# Edits to a minibinder against an NTP transferase domain-containing protein

The target is an NTP transferase domain-containing protein from a Bacilli bacterium.

Target sequence: MVYAIIMASGKSHRMGTNKLLLPLRGRLLITYTFEVVKNSNFTKRLLISDDEIILNLGKEWGLEVLYNPKSHLGQSESIKLGIKHASDALGYAFVPSDQPLLDVETVNGLIDLFKTHPDKLIVPRYKDNWGSPTIFAKRFFPELMALEGDIGGRPILQKHQEDIVFYEVKNPMLLKDIDTTEDYEYMKNYLKLMK

Its site has a hydrophobic patch formed by Leu21, Leu22, Pro23, Leu28, Ile53 and Leu57, bordered by charged residues such as Glu52, Glu60 and Lys188 and by a loop that includes Lys11 through Asn18.

The starting binder has 78 residues: MITVTATFRDPDGDEVVYQYTRPKRRIPAAVVDDAGDIRIVREVDPDDDAGEGTATVRFTAEDGTLLAEVELRFTIDD

Computed backbone of the complex, before any changes:
Amino acid sequence: MVYAIIMASGKSHRMGTNKLLLPLRGRLLITYTFEVVKNSNFTKRLLISDDEIILNLGKEWGLEVLYNPKSHLGQSESIKLGIKHASDALGYAFVPSDQPLLDVETVNGLIDLFKTHPDKLIVPRYKDNWGSPTIFAKRFFPELMALEGDIGGRPILQKHQEDIVFYEVKNPMLLKDIDTTEDYEYMKNYLKLMK
Amino acid sequence: MITVTATFRDPDGDEVVYQYTRPKRRIPAAVVDDAGDIRIVREVDPDDDAGEGTATVRFTAEDGTLLAEVELRFTIDD
Repeated sequence: MVYAIIMASGKSHRMGTNKLLLPLRGRLLITYTFEVVKNSNFTKRLLISDDEIILNLGKEWGLEVLYNPKSHLGQSESIKLGIKHASDALGYAFVPSDQPLLDVETVNGLIDLFKTHPDKLIVPRYKDNWGSPTIFAKRFFPELMALEGDIGGRPILQKHQEDIVFYEVKNPMLLKDIDTTEDYEYMKNYLKLMK
Repeated sequence: MITVTATFRDPDGDEVVYQYTRPKRRIPAAVVDDAGDIRIVREVDPDDDAGEGTATVRFTAEDGTLLAEVELRFTIDD
């Protein structure tokens, strides 16, 4: 039983705008993540946000939505809220909201790898570059609950590298996120070429 | 109920229309701030029945480049 957790704050420090609601090839950026999560083999699918439009979009896509007015204070509050709300998972997958080319095959590959390593950390990788989503086994939940501030799961991955099972990704675009205006423009042009 | 229609447009001509409904109740004002967050610039007080309204929110990069524009339209359904 792997539960998806999508953390979608309405603010972005790097772009100065809510990048998740930017249009991208006739759709809002966040809906690419919603589609992948809806169609992947998760048992539960949680969306945590402080943004009314994002929450209503998530409902329309069949996600279970959690309002967190403290989302802007840091990732750790959203992580803990999701775990408390759905505490019976065998693993949590933290699915990034800004990787529009992530696909179902990759996500299901991560889930399948977790099923054969249910006490491990599952991390997708292209060469030496670690990506997302990541799956955390149940034994790491106390450390997730102990996080504070604007800290996600990365310190846990760094502390427990010997417990990581990597999923090798052949196309780095599957792991490409949109963090800057340049990333957004690059992705718009990239999608135009795919037609 | 209040119907919210959000129309997202970018300079390249892409347009996305999203519509949803919400309970007719007092809502903390969504305001446009310097960070470019989507904000409802008009509070709706369901007891006052102030009527329908529109607001426009601009998504700009830190250098001022327009990335997208959102028109929010509120329709009050009694």

Its strands lay Phe8, Val16, Tyr18 and Phe59 against the patch. Binder Asp10 and Asp12 form salt bridges with target Lys188, and binder Arg22 forms one with target Glu52.

All structures and binding effects here are computed rather than measured. Each candidate is made from, and compared with, the best design so far, called the template.

## 1. Y18F

Is Y18F deleterious to predicted binding?

No, it is predicted to be advantageous, and it enters the template. On binder strand 2, Tyr18 lies against target Ile53, Asn56, Leu57 and Glu60 and hydrogen-bonds to the backbone of Asn56 and Leu57. Phenylalanine gives up those bonds but stays against Asn56, Leu57 and Glu60, suggesting that this surface suits a nonpolar ring.

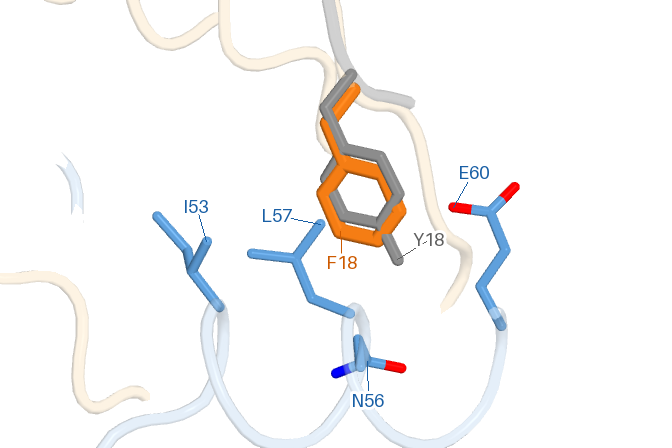
Y18F beside target Ile53, Asn56, Leu57 and Glu60, with the old side chain gray, the new one orange and target residues blue. Throughout, dashed lines are the polar contacts of just the one model drawn; a bond that most other predictions lack is treated as absent in the text.

## 2. E62P

How would binding shift if the binder took on E62P?

It is predicted to strengthen, so the edit is kept. In a binder loop, Glu62 only grazes target Met15, whereas proline rests against it. Binder Asp14 also gains a hydrogen bond to the backbone of target Gly26. Proline may steady the loop while offering a compact, nonpolar surface.

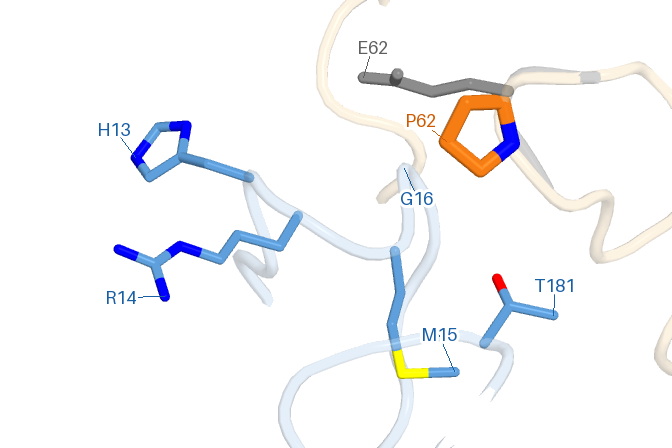
E62P with target His13, Arg14, Met15, Gly16 and Thr181.

## 3. V16A

Is binding gained or reduced with V16A?

Predicted binding is greatly reduced. Val16, on binder strand 2, sits against target Gly26, Arg27 and Leu28, and with alanine the binder has no reliable placement. Removing valine's methyl groups probably leaves a gap in the interface.

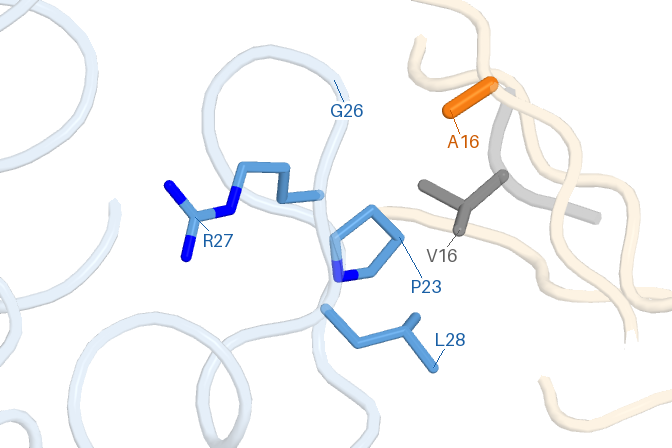
V16A with target Pro23, Gly26, Arg27 and Leu28.

## 4. F8M and F59I

Is the candidate with F8M and F59I a better binder than the template?

No, it is predicted to be far poorer. Phe8 on binder strand 1 meets target Leu21 and Leu28, while Phe59 on strand 5 meets target Thr17, Leu21 and Leu22. Replacing both leaves no convincing bound arrangement. Flat rings may cover these leucines better than aliphatic chains do, but neither edit can be blamed individually.

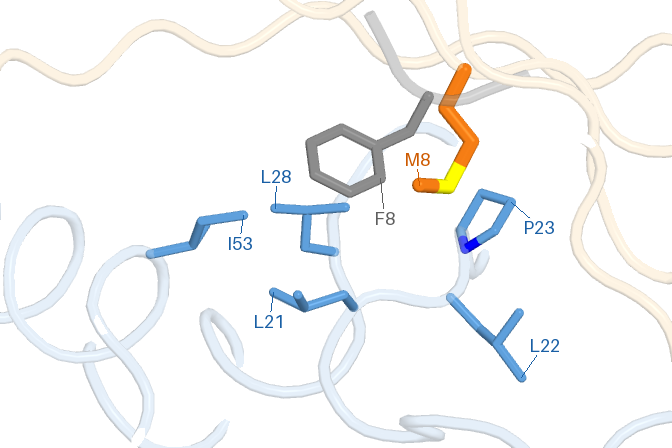
F8M with target Leu21, Leu22, Pro23, Leu28 and Ile53.

## 5. D33A

Does D33A push affinity up or down?

Predicted affinity goes sharply down. Asp33, on binder strand 3, has no lasting contact with the target, yet the alanine version cannot be placed with confidence. The contacts do not explain this loss.

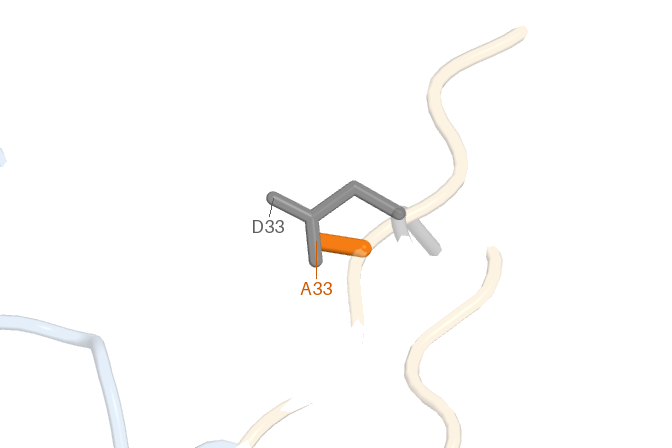
D33A laid onto the template's pose, with no target residue near enough to draw.

## 6. R39D

Is R39D deleterious to binding of the target?

Yes, it is predicted to be deleterious. Neither arginine nor aspartate at this position on binder strand 4 holds a target contact, although binder Asp14 loses its hydrogen bond to target Gly26. The charge reversal may act indirectly, perhaps by adding repulsion within an already acidic binder.

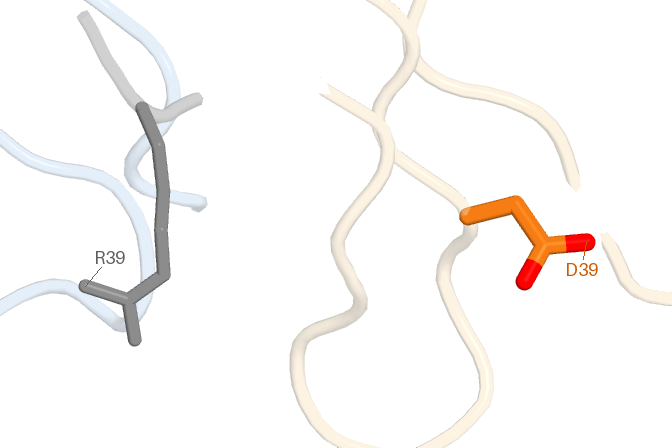
R39D with the old binder laid onto the new pose and no target residue near enough to draw.

## 7. D37S

How would binding shift with D37S?

It is expected to weaken greatly. Binder loop residue Asp37 brushes target Lys11, whereas serine brushes target Thr17, and the binder moves on the site. Aspartate's charge or its influence on loop shape may help position the binder, though such light contacts are thin evidence.

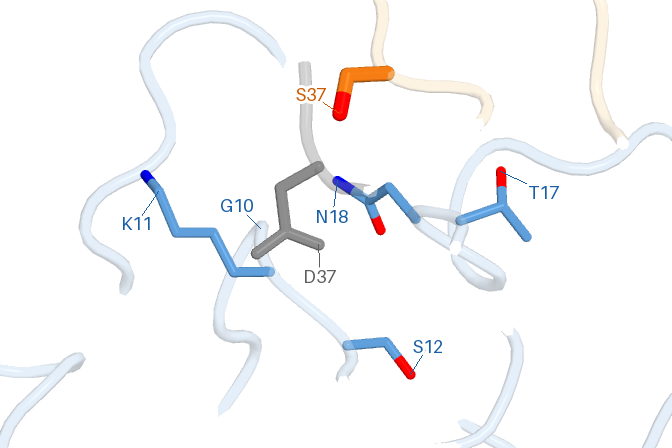
D37S with target Gly10, Lys11, Ser12, Thr17 and Asn18.

## 8. P23S and T60E

Is binding gained or reduced with P23S and T60E together?

Modelled binding is much reduced. The binder's Pro23 is a loop residue with no persistent target contact, and its Thr60, on strand 5, only skims target Met15, Gly16 and Thr17. The edited binder finds no dependable position. Losing proline could loosen the loop, but the two effects are not separated here.

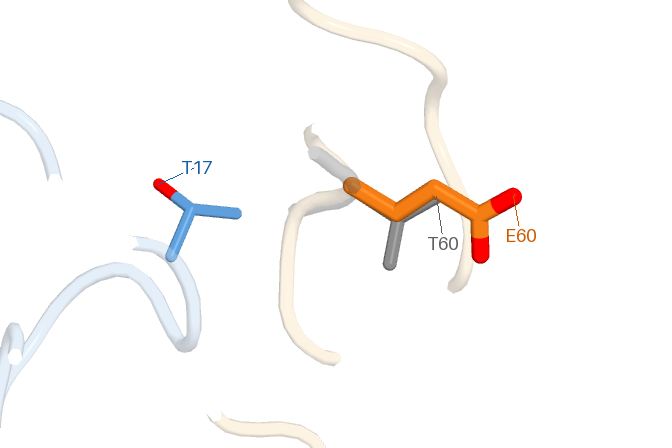
T60E beside target Thr17.

## 9. F18Y and T21P

Does the version with F18Y and T21P bind better than the template?

No, it is predicted to bind far more poorly. On binder strand 2, Phe18 contacts target Ile53, Asn56, Leu57 and Glu60, and Thr21 just reaches target Asn56. After the edits, no trustworthy complex emerges. Tyrosine is accommodated in the starting design, so suspicion falls on proline, which lacks the backbone NH used in strand pairing. That remains an inference, since T21P is not tested alone.

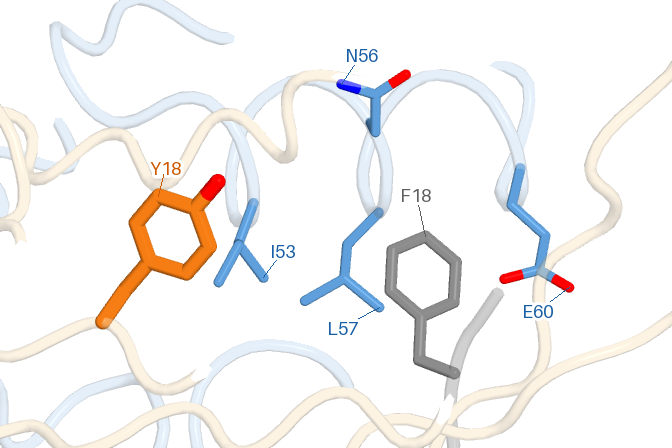
F18Y laid onto the template's pose, with target Ile53, Asn56, Leu57 and Glu60.

## 10. R22Y

Which way does R22Y push affinity, up or down?

Computed affinity falls steeply. Arg22, on binder strand 2, lies against target Glu52 and forms a salt bridge with it. With tyrosine, the binder's placement becomes uncertain, plausibly because a neutral ring cannot replace the charge pairing.

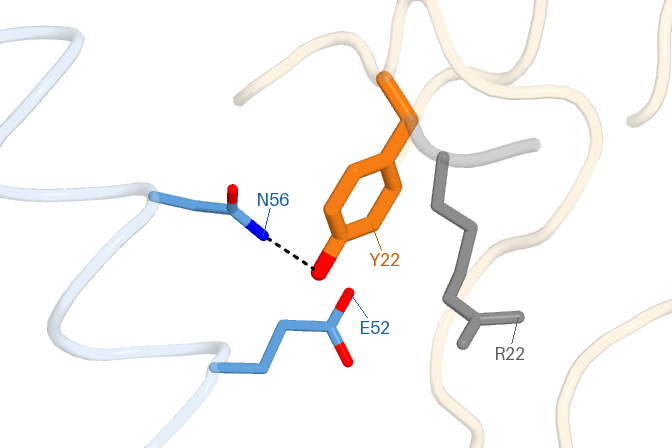
R22Y with target Glu52 and Asn56.

## 11. F8Y

Is F8Y deleterious to binding?

Yes, severely so in the prediction. Binder Phe8 nestles against target Leu21 and Leu28, and the tyrosine version has no well-defined bound position. Leucine side chains offer a hydroxyl no hydrogen-bond partner, so burying one here is probably costly, and it may also crowd the pocket.

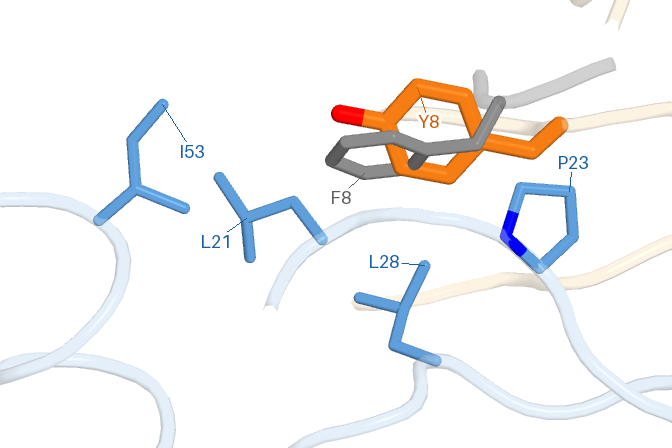
F8Y with target Leu21, Pro23, Leu28 and Ile53.

## 12. F18H

How would binding shift if the binder took on F18H?

It is predicted to weaken. Binder Phe18 spans target Ile53, Asn56, Leu57 and Glu60, while histidine retains only Leu57 and Glu60. The smaller, more polar ring seems to cover this helix less well, consistent with phenylalanine also outdoing tyrosine.

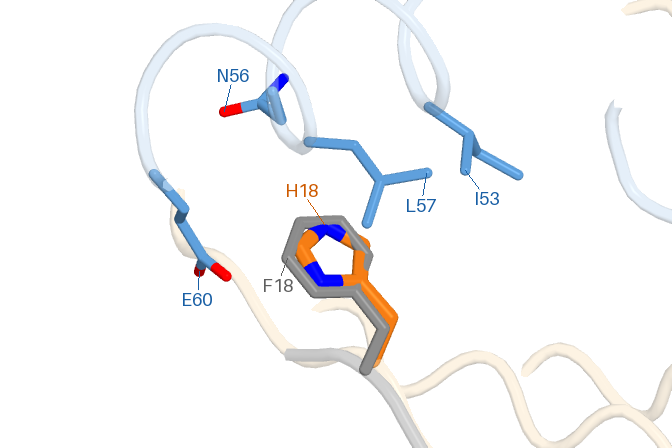
F18H with target Ile53, Asn56, Leu57 and Glu60.

## 13. V16L

Is binding gained or reduced with V16L?

Predicted binding is heavily reduced. Like valine, binder Leu16 touches target Gly26, Arg27 and Leu28, but the binder is displaced. Its Leu72 gains contact with target Ile53 as its Phe18 and Tyr20 lose theirs, and its Asp14 no longer bonds to target Gly26. With alanine also faring badly, this position appears to need valine's size and perhaps its strand-favoring β-branch.

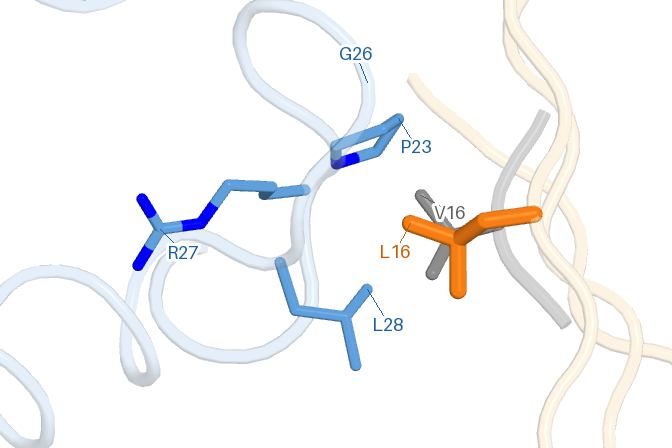
V16L with target Pro23, Gly26, Arg27 and Leu28.

## 14. A68V

Is the A68V candidate a better binder than the template?

No, it is modelled as a poorer one. Ala68, on binder strand 6, rests on target Pro23. Valine reaches target Leu22 as well, but binder Phe59 loses its contact with that leucine. The added bulk may displace a more useful interaction.

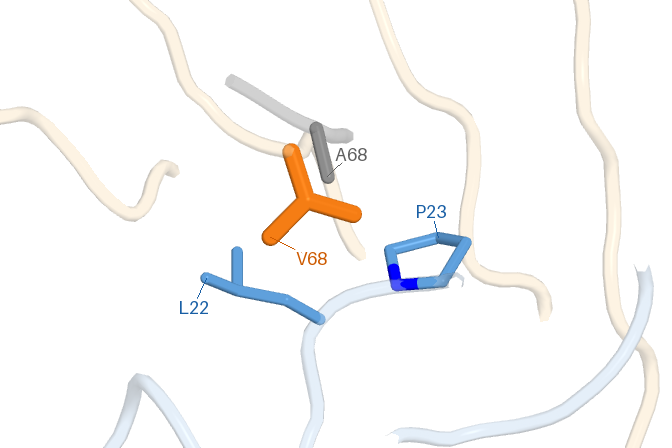
A68V with target Leu22 and Pro23.

## 15. P62W

Does P62W move affinity up or down?

Predicted affinity moves down. Binder Pro62 leans on target Met15, whereas tryptophan spreads over target His13, Met15 and Gly16, with hydrogen bonds to the backbone of His13 and Met15. These added contacts do not explain the decline, though proline's restraint on the loop may be worth more than they are.

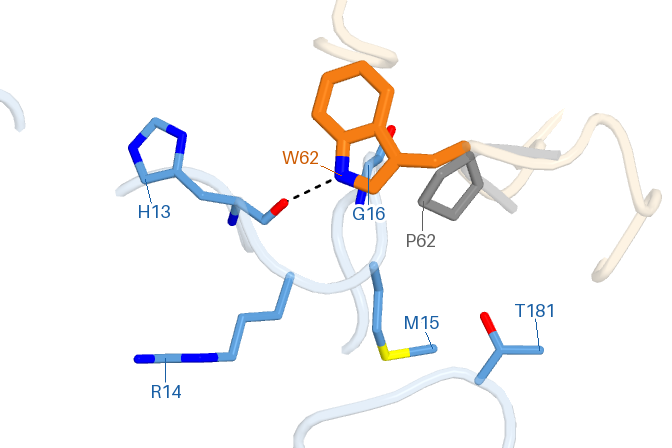
P62W with target His13, Arg14, Met15, Gly16 and Thr181.

## 16. D33A and T60E

Are D33A and T60E together deleterious to binding?

No, the pair is predicted to be advantageous, and both enter the template. Binder Ala33 lightly touches target His13, where aspartate has no stable contact, and binder Glu60 gives up threonine's faint contacts with target Met15, Gly16 and Thr17. Elsewhere, binder Arg25 gains a salt bridge to target Glu52, and binder Leu72 meets target Ile53. Binder Arg22 loses its packing against Glu52 but keeps the salt bridge.

D33A alone and T60E alongside P23S both fare far worse, so the effects appear to depend on context. The pair preserves the binder's net charge and may let it settle differently, but the contacts at the edited positions do not explain the gain.

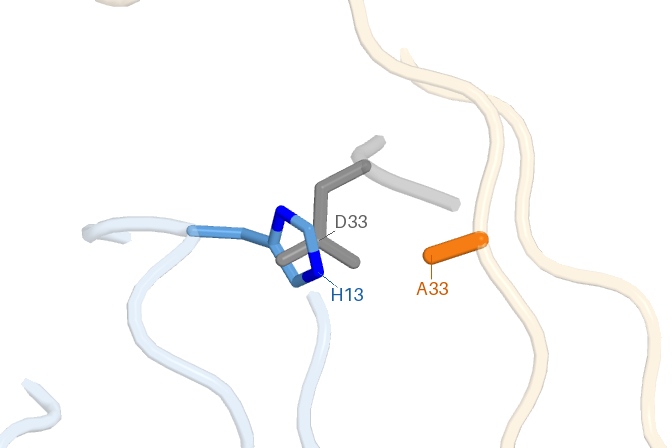
D33A beside target His13.

## What this target wants from a binder

Candidate 16 is the best design overall. It carries Y18F, D33A, T60E and E62P, has a confidently modelled interface, and is predicted to bind far better than the start.

Final sequence: MITVTATFRDPDGDEVVFQYTRPKRRIPAAVVADAGDIRIVREVDPDDDAGEGTATVRFEAPDGTLLAEVELRFTIDD

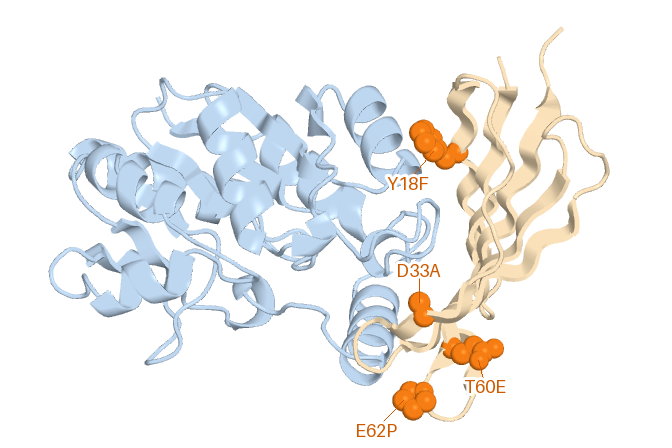
The whole final complex, with the target pale blue, the binder pale orange and side chains that differ from the start as orange spheres.

The predictions favor a closely fitted, nonpolar center: binder Phe8 against target Leu21 and Leu28, binder Val16 against target Gly26 through Leu28, and binder Phe18 along the target helix bearing Ile53 and Leu57. Binder Phe59 covers target Leu22, though it is never edited alone, and a small alanine at binder position 68 appears to leave it room.

Around that center, they favor complementary charges, with binder Arg22 and Arg25 facing target Glu52, and binder Asp10 and Asp12 facing target Lys188. Of these, only Arg22 is tested directly. In the binder's loops they favor Asp37 and Pro62, both of which end up against target Thr181. They also favor keeping binder Arg39, and taking Ala33 and Glu60 as a pair.

The predictions argue against polar rings at binder positions 8 and 18, a smaller or larger side chain at 16, loss of the positive charge at 22, extra bulk at 62 or 68, and probably proline within strand 2. Added contacts do not by themselves improve predicted binding, and a residue that makes no target contact can still matter.